Engineer: A tyrosine sits on a helix of our target, a YpoC family protein, among methionines, phenylalanines and basic residues. A 90-residue minibinder faces that surface with two helices.

Target: MQLTIREGFKISPFYESDTVEIKAEQSYGERLRSVCFYYDITKECYPWKEPEAYLPPLFSVWKEAEKELMPLFRSRKTMQVTSNMIRMTALCIDALFWMNKKELIELNDLATQTDSLALKPANIKERLMFILTKPNSYHSFTQLRMLMQEIEKCYARSKLIQRK

Starting binder: MIDFDEIEEYADDLMEDPEEFLEFVKEDDDDDINDDDIKEELEEMQAFDVKLLVKMFEEYDDGDEELEEEFIELMEKYEKKYAKLYEKFE

The predicted pose of the binder on its target:
Amino acid sequence: MQLTIREGFKISPFYESDTVEIKAEQSYGERLRSVCFYYDITKECYPWKEPEAYLPPLFSVWKEAEKELMPLFRSRKTMQVTSNMIRMTALCIDALFWMNKKELIELNDLATQTDSLALKPANIKERLMFILTKPNSYHSFTQLRMLMQEIEKCYARSKLIQRK
Amino acid sequence: MIDFDEIEEYADDLMEDPEEFLEFVKEDDDDDINDDDIKEELEEMQAFDVKLLVKMFEEYDDGDEELEEEFIELMEKYEKKYAKLYEKFE
Repeated sequence: MQLTIREGFKISPFYESDTVEIKAEQSYGERLRSVCFYYDITKECYPWKEPEAYLPPLFSVWKEAEKELMPLFRSRKTMQVTSNMIRMTALCIDALFWMNKKELIELNDLATQTDSLALKPANIKERLMFILTKPNSYHSFTQLRMLMQEIEKCYARSKLIQRK
Repeated sequence: MIDFDEIEEYADDLMEDPEEFLEFVKEDDDDDINDDDIKEELEEMQAFDVKLLVKMFEEYDDGDEELEEEFIELMEKYEKKYAKLYEKFE
């Protein structure tokens, strides 16, 4: 099936075309792995309203993707590394926004948007921009691994503070 | 709000990165990667990490001279670790 990419999400390196082909039926985890910003674009559900239901499985998706990325780097499959890194960076950005209970409406000025979040890793703006500029660099993979660990720790702490 | 322990923890994580990278490259012997390409990647990693650490300390720094000395020692330790790695290419 085709997904229409609205103008706010048609930003390099994530989307350059007005439409993309996607599978008609996919689980939450399969969507996260394969379609950048799927829930932010379609609003099929609202993970930013229920982070406790959506973030733990998101972290599991990352852990599986991390294991798959290592052999791709080792074998120098540059195209596959780049596409997987971009998709997992989108997953990281979703985790970051949903942890803050904030909807990602558009990708314009993403560096400024992430830097303004209350709950975030240190130097988030510089680290995300580095990854998006050099997605096939091994150092970008290390940075993404560190970011995902920091977000998961930050989320666990925020859960204790915000518990009702 | 960043405290100095957070800067040290971040630096410790960054110090493991270049060793993992070198082990990664060493395990792949069907690559046509030469030593100059590997050194260039290490130089990029070091430059980026140094910039991040300095930025973190600048946001933290309130003029405490003891912590400034501790940061300088941390940066020297970081530089020394990279120097040992560069020796593997000579």

How should I read the results?

Analyst: Every structure and every statement about binding here is a computational prediction, not a measurement. The tyrosine is Y138. Target residues we discuss are numbered 70 or higher, and binder residues lower.

Engineer: Round one mutates the binder with E27→M and K55→E. What happens?

Analyst: The pair is predicted to diminish binding sharply. E27 on helix 1 forms a salt bridge with target R74, and K55 on helix 2 with E126. The variant has no reliable pose, plausibly because methionine removes one charge pair and glutamate turns the other repulsive.

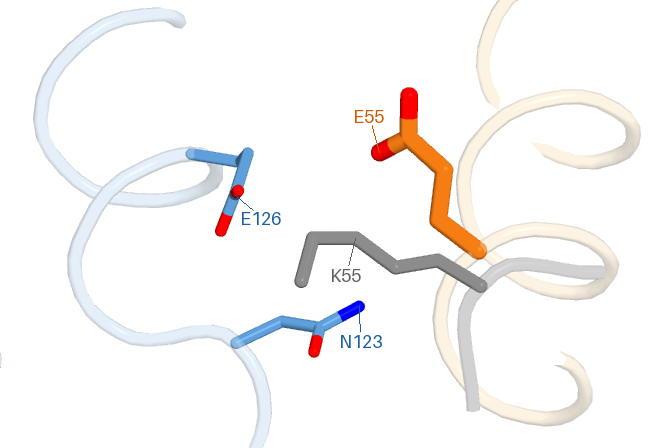
K55→E near target N123 and E126, with the old side chain gray, the new one orange and target residues blue. Each close-up shows one of several predicted models, with close polar atoms joined by dashes; the text goes by what most predictions agree on, which may be fewer bonds.

Engineer: What about F21→Y and F24→E on helix 1?

Analyst: That design is expected to be a weaker binder. F21 rests against target Y138, and F24 against M70, F73, R74 and Y138. Placement becomes uncertain, perhaps because glutamate brings charge into a largely nonpolar patch.

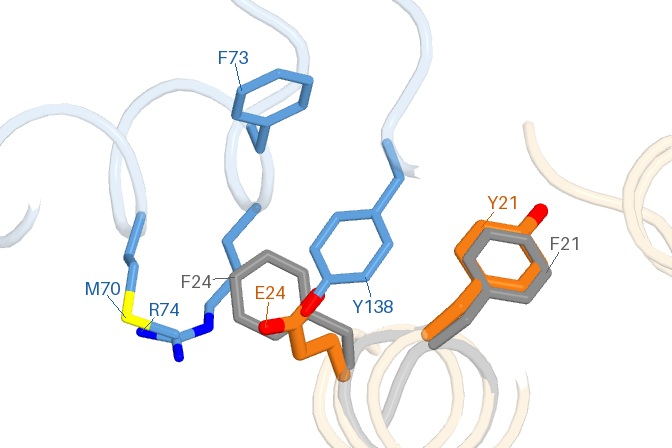
F24→E and F21→Y, overlaid on the earlier pose, with target M70, F73, R74 and Y138.

Engineer: And F24→I with F48→V?

Analyst: Expect a much weaker binder, with no dependable pose. F48, on helix 2, lies against target F130 and Q143. Both replacements stay hydrophobic, so the smaller, branched side chains probably fail to cover what the rings cover.

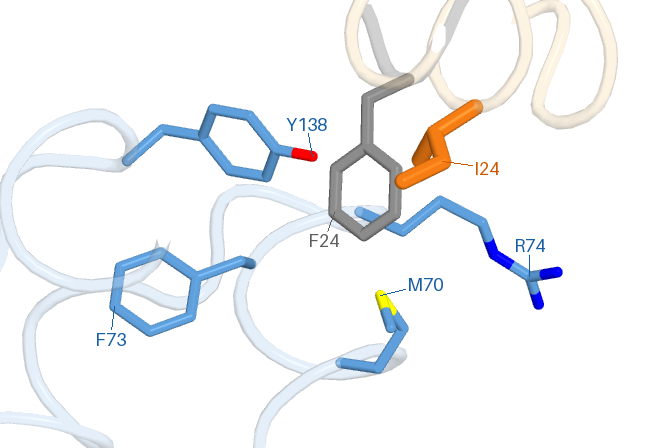
F24→I beside target M70, F73, R74 and Y138.

Engineer: How do D17→N and F21→L fare?

Analyst: They are predicted to boost binding greatly. D17 hydrogen-bonds to target H139 and T142; N17 still touches T142 but makes a backbone hydrogen bond with Y138 instead. L21 keeps the Y138 contact, and binder E41 gains a salt bridge to R76. A neutral amide may sit more comfortably here, though neither mutation is isolated. This becomes the current lead.

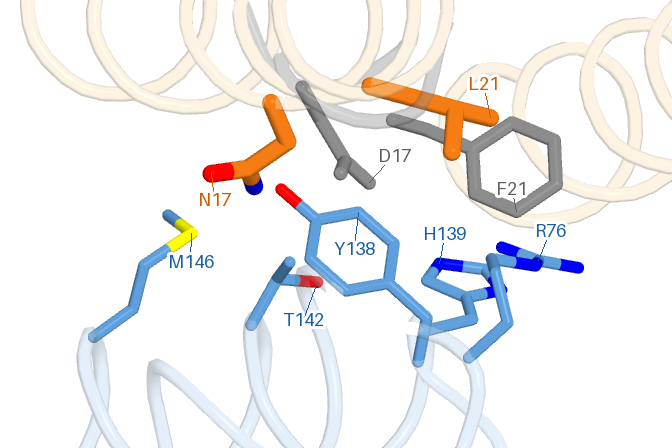
D17→N and F21→L with target Y138, H139 and T142.

Engineer: From there, L21→Y and E44→S?

Analyst: Binding is predicted to diminish steeply, and the docking is unresolved. L21 contacts target Y138, while E44 on helix 2 only grazes K134 and H139. Serine gives up a charge near that lysine, but such light contact hardly explains the size of the drop.

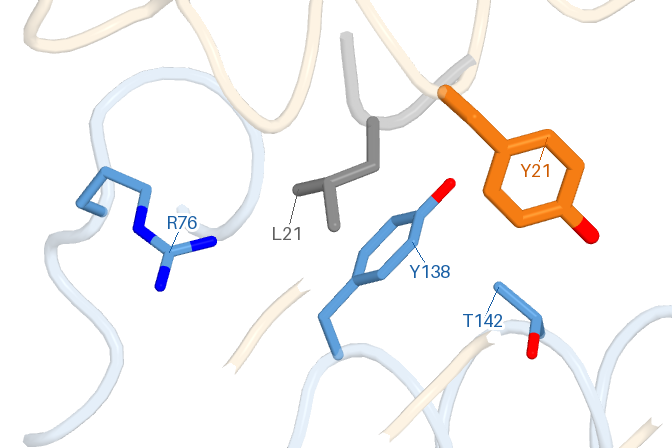
L21→Y, overlaid on the earlier pose, near target R76, Y138 and T142.

Engineer: Suppose we take D13→N and E44→Q.

Analyst: The result is expected to be a weaker binder. Position 13 skims target M146 either way, but Q44 has no lasting contact, and the N17–Y138 and E41–R76 links disappear. Losing the acid near K134 may loosen the fit.

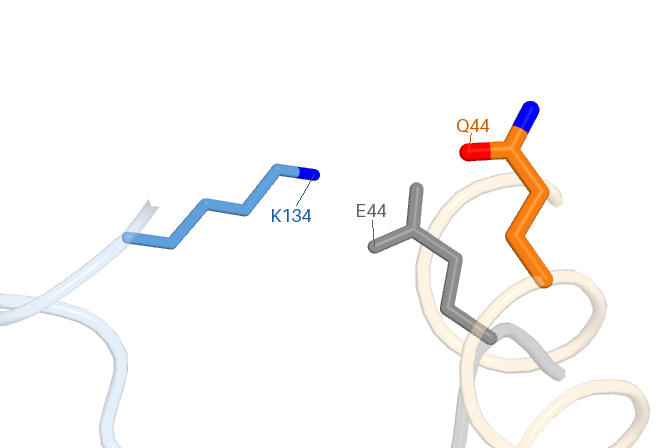
E44→Q near target K134.

Engineer: What do L21→V and F24→D do?

Analyst: They are predicted to diminish binding. V21 still meets target Y138. D24 forms a salt bridge with R74 but abandons M70, F73 and Y138, and binder N17 and E20 lose their hydrogen bonds to Y138. A charge pair seems a poor trade for the ring's broad coverage.

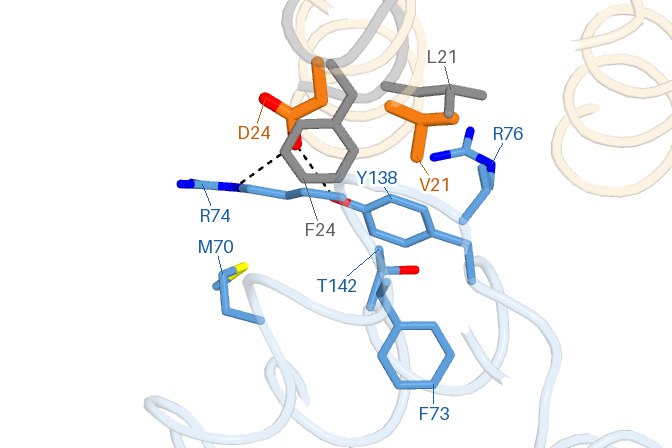
F24→D and L21→V with target M70, F73, R74 and Y138.

Engineer: Next, E20→W with M45→I.

Analyst: A weaker binder is expected. On helix 1, W20 spreads over target M70, Y138, F141, T142 and R145, but forfeits glutamate's hydrogen bond to Y138 and salt bridge to R145. On helix 2, I45 keeps methionine's contact with H139 and loses Y138. The added bulk apparently doesn't repay those losses.

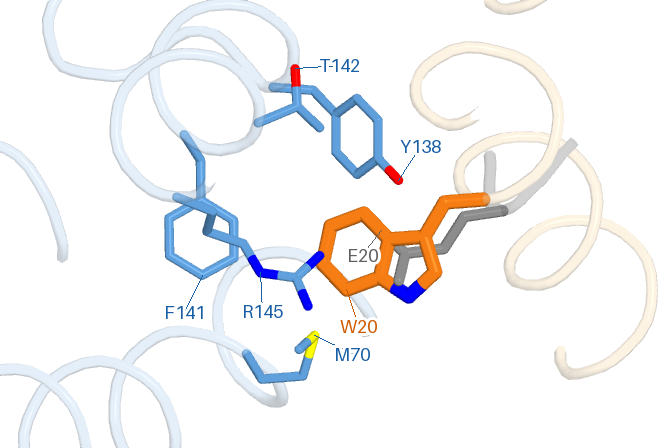
E20→W among target M70, Y138, F141, T142 and R145.

Engineer: How about N17→Q and K55→R?

Analyst: These too are predicted to diminish binding. Q17 retains the contacts with target Y138 and T142, and R55 the salt bridge with E126, so the contacts leave this result unexplained.

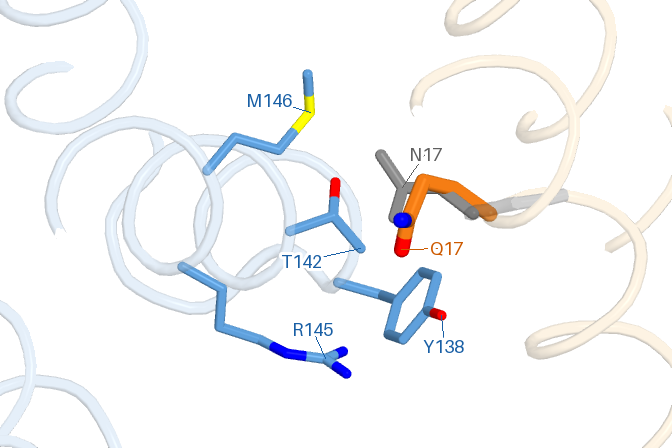
N17→Q near target Y138 and T142.

Engineer: And E41→R with D49→G, on helix 2?

Analyst: This variant is expected to be a far weaker binder, without a settled pose. E41 pairs with target R76, which arginine would likely repel. Glycine removes D49's hydrogen bond to H139 and may also destabilize the helix.

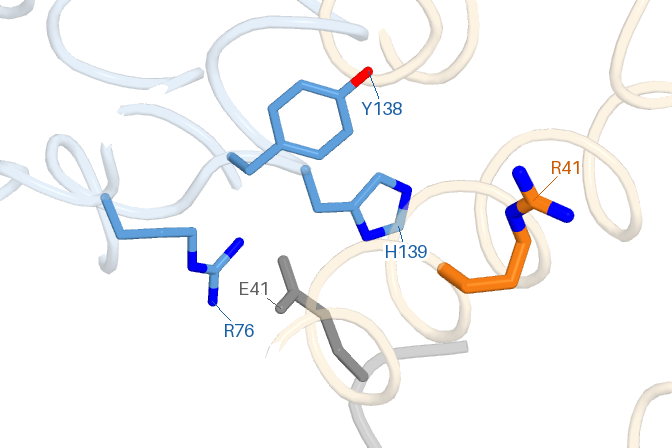
E41→R, overlaid on the earlier pose, near target R76, Y138 and H139.

Engineer: What comes of Y10→F and L21→Y?

Analyst: Together they are predicted to boost binding, and they become the current lead. F10 on helix 1 keeps tyrosine's contacts with target R127 and M146, suggesting the hydroxyl is dispensable. Y21 stays against Y138. Binder D30 replaces E41 as the partner of R76, and E44 reaches F130, though N17 and E20 lose their bonds to Y138. Since Y21 is tolerated here, its earlier setbacks may reflect the accompanying mutations.

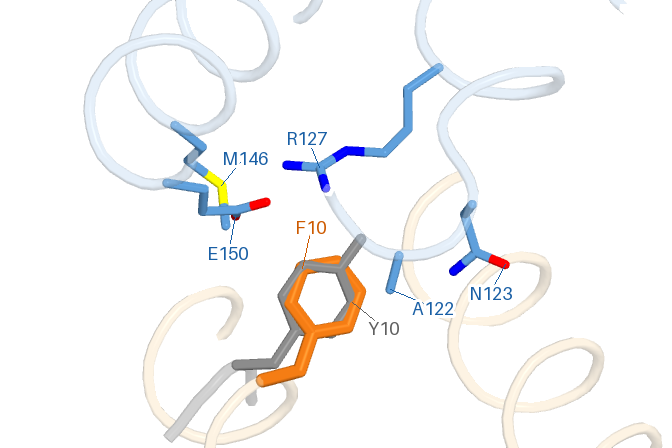
Y10→F beside target R127 and M146.

Engineer: Building on that, E44→W and D49→T?

Analyst: The prediction is greatly diminished binding, with no trustworthy pose. E44 now touches target F130, pairs with K134 and hydrogen-bonds to S137, while D49 bonds to H139 and Q143. Removing both acids probably dismantles that polar network.

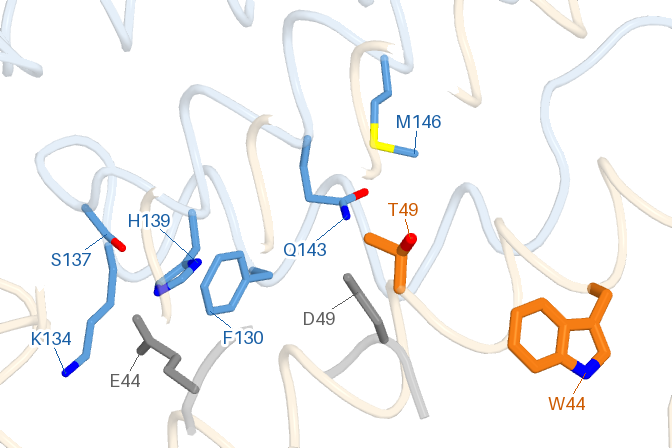
D49→T and E44→W with target F130, K134, S137, H139 and Q143.

Engineer: What about D30→M and M56→I?

Analyst: They are expected to make a much weaker binder, whose position is unclear. Methionine at loop position 30 cannot keep the salt bridge to target R76. Branched isoleucine may also fit poorly where flexible M56, on helix 2, meets A122.

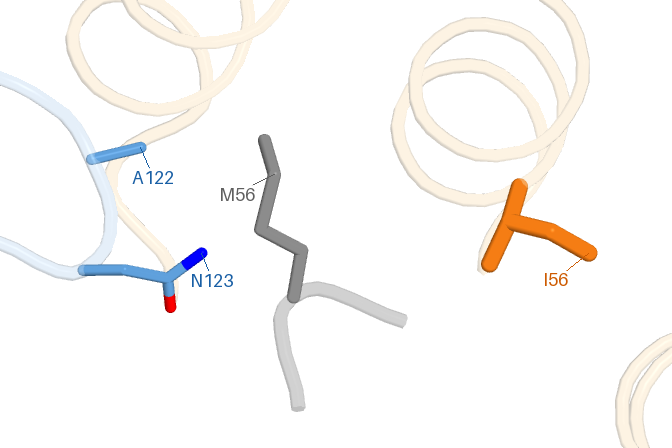
M56→I, overlaid on the earlier pose, near target A122 and N123.

Engineer: And D37→E with E41→M on helix 2?

Analyst: That one is expected to be a stronger binder, and it is the current lead from here. Position 37 makes no persistent contact either way. M41 lies against target H139, replacing a hydrogen bond to its backbone, so nonpolar contact may suit this spot. Binder E20 regains Y138 and F24 adds a backbone hydrogen bond with R74, while D30 and D49 lose their polar links.

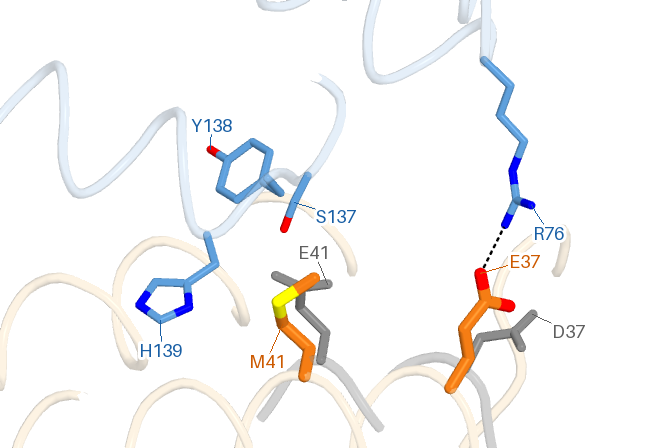
E41→M and D37→E near target S137, Y138 and H139.

Engineer: How does D12→E with E44→S turn out?

Analyst: It is predicted to diminish binding severely. Position 12 stays clear of the target. S44 leaves F130 and K134 and bonds to N123 as the binder shifts, while L52 loses its backbone hydrogen bond with N123. E44 may help hold helix 2 in register.

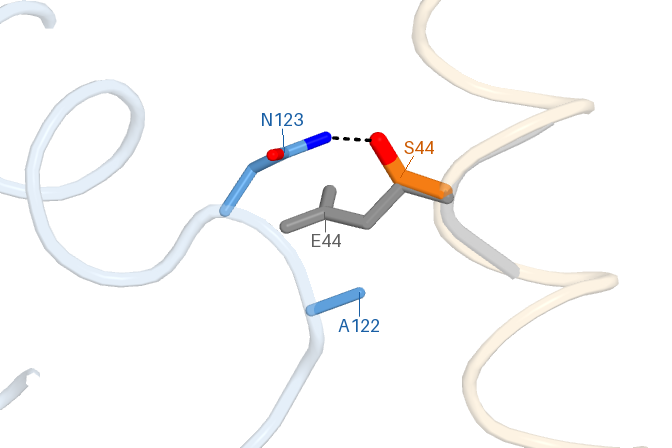
E44→S near target A122 and N123, with the old binder overlaid on the new pose.

Engineer: What of D5→E and E6→D?

Analyst: Binding is predicted to be essentially unchanged, and the current lead stands. These helix 1 positions keep their charge and never steadily engage the target.

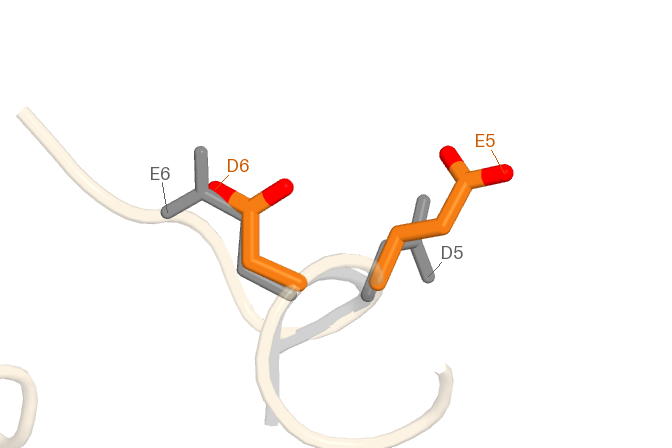
D5→E and E6→D, with no target residue close enough to draw.

Engineer: And E44→L with D49→E?

Analyst: A far weaker binder is expected, with no convincing pose. D49 now only brushes target Q143. Leucine could suit F130 but cannot pair with K134, which again suggests that E44's charge matters.

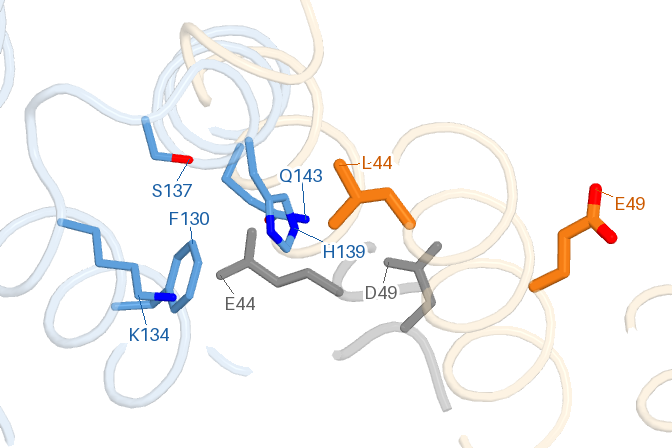
E44→L and D49→E, overlaid on the earlier pose, with target F130, K134 and Q143.

Engineer: What happens with E37→F and F48→Q?

Analyst: They are predicted to diminish binding substantially. F37 finds no regular partner. Q48 keeps target F130 and H139 but loses R127 and Q143, and binder E20 comes away from Y138. Glutamine probably cannot fill the ring's space.

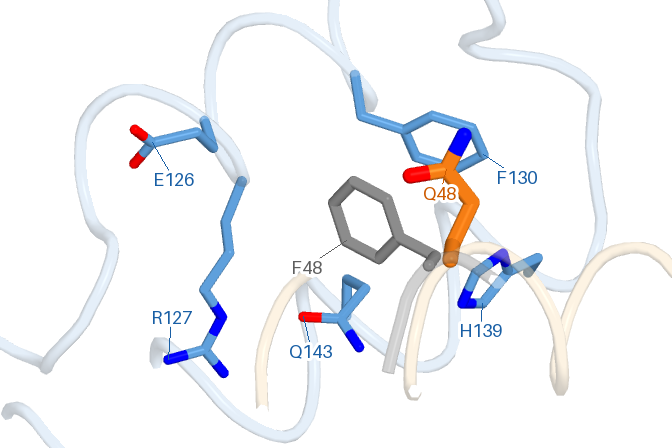
F48→Q among target R127, F130, H139 and Q143.

Engineer: Which design is best overall?

Analyst: The one carrying Y10→F, D17→N, F21→Y, D37→E and E41→M. It is expected to be a far stronger binder than the start, and its modelled interface is confident.

Final binder: MIDFDEIEEFADDLMENPEEYLEFVKEDDDDDINDDEIKEMLEEMQAFDVKLLVKMFEEYDDGDEELEEEFIELMEKYEKKYAKLYEKFE

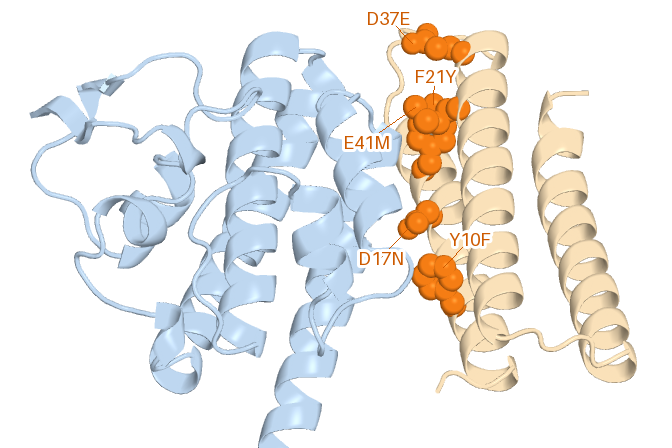
The final complex, with the target pale blue, the binder pale orange and side chains that differ from the start as orange spheres.

Engineer: So what does this target want?

Analyst: Mutations came in pairs, so individual roles are inferred. The predictions favor phenylalanine at binder position 24, against target M70, F73, R74 and Y138, and at 48, against R127, F130, H139 and Q143. Around these, they favor F10 on M146, a neutral N17 on T142, leucine or tyrosine at 21 on Y138, and methionines at 41 and 45 on H139.

They also favor complementary charges: binder E20 with target R145, E27 with R74, E44 with K134 and K55 with E126. Avoid shrinking the rings at 24 and 48 or making them polar, replacing E44, and setting like charges face to face.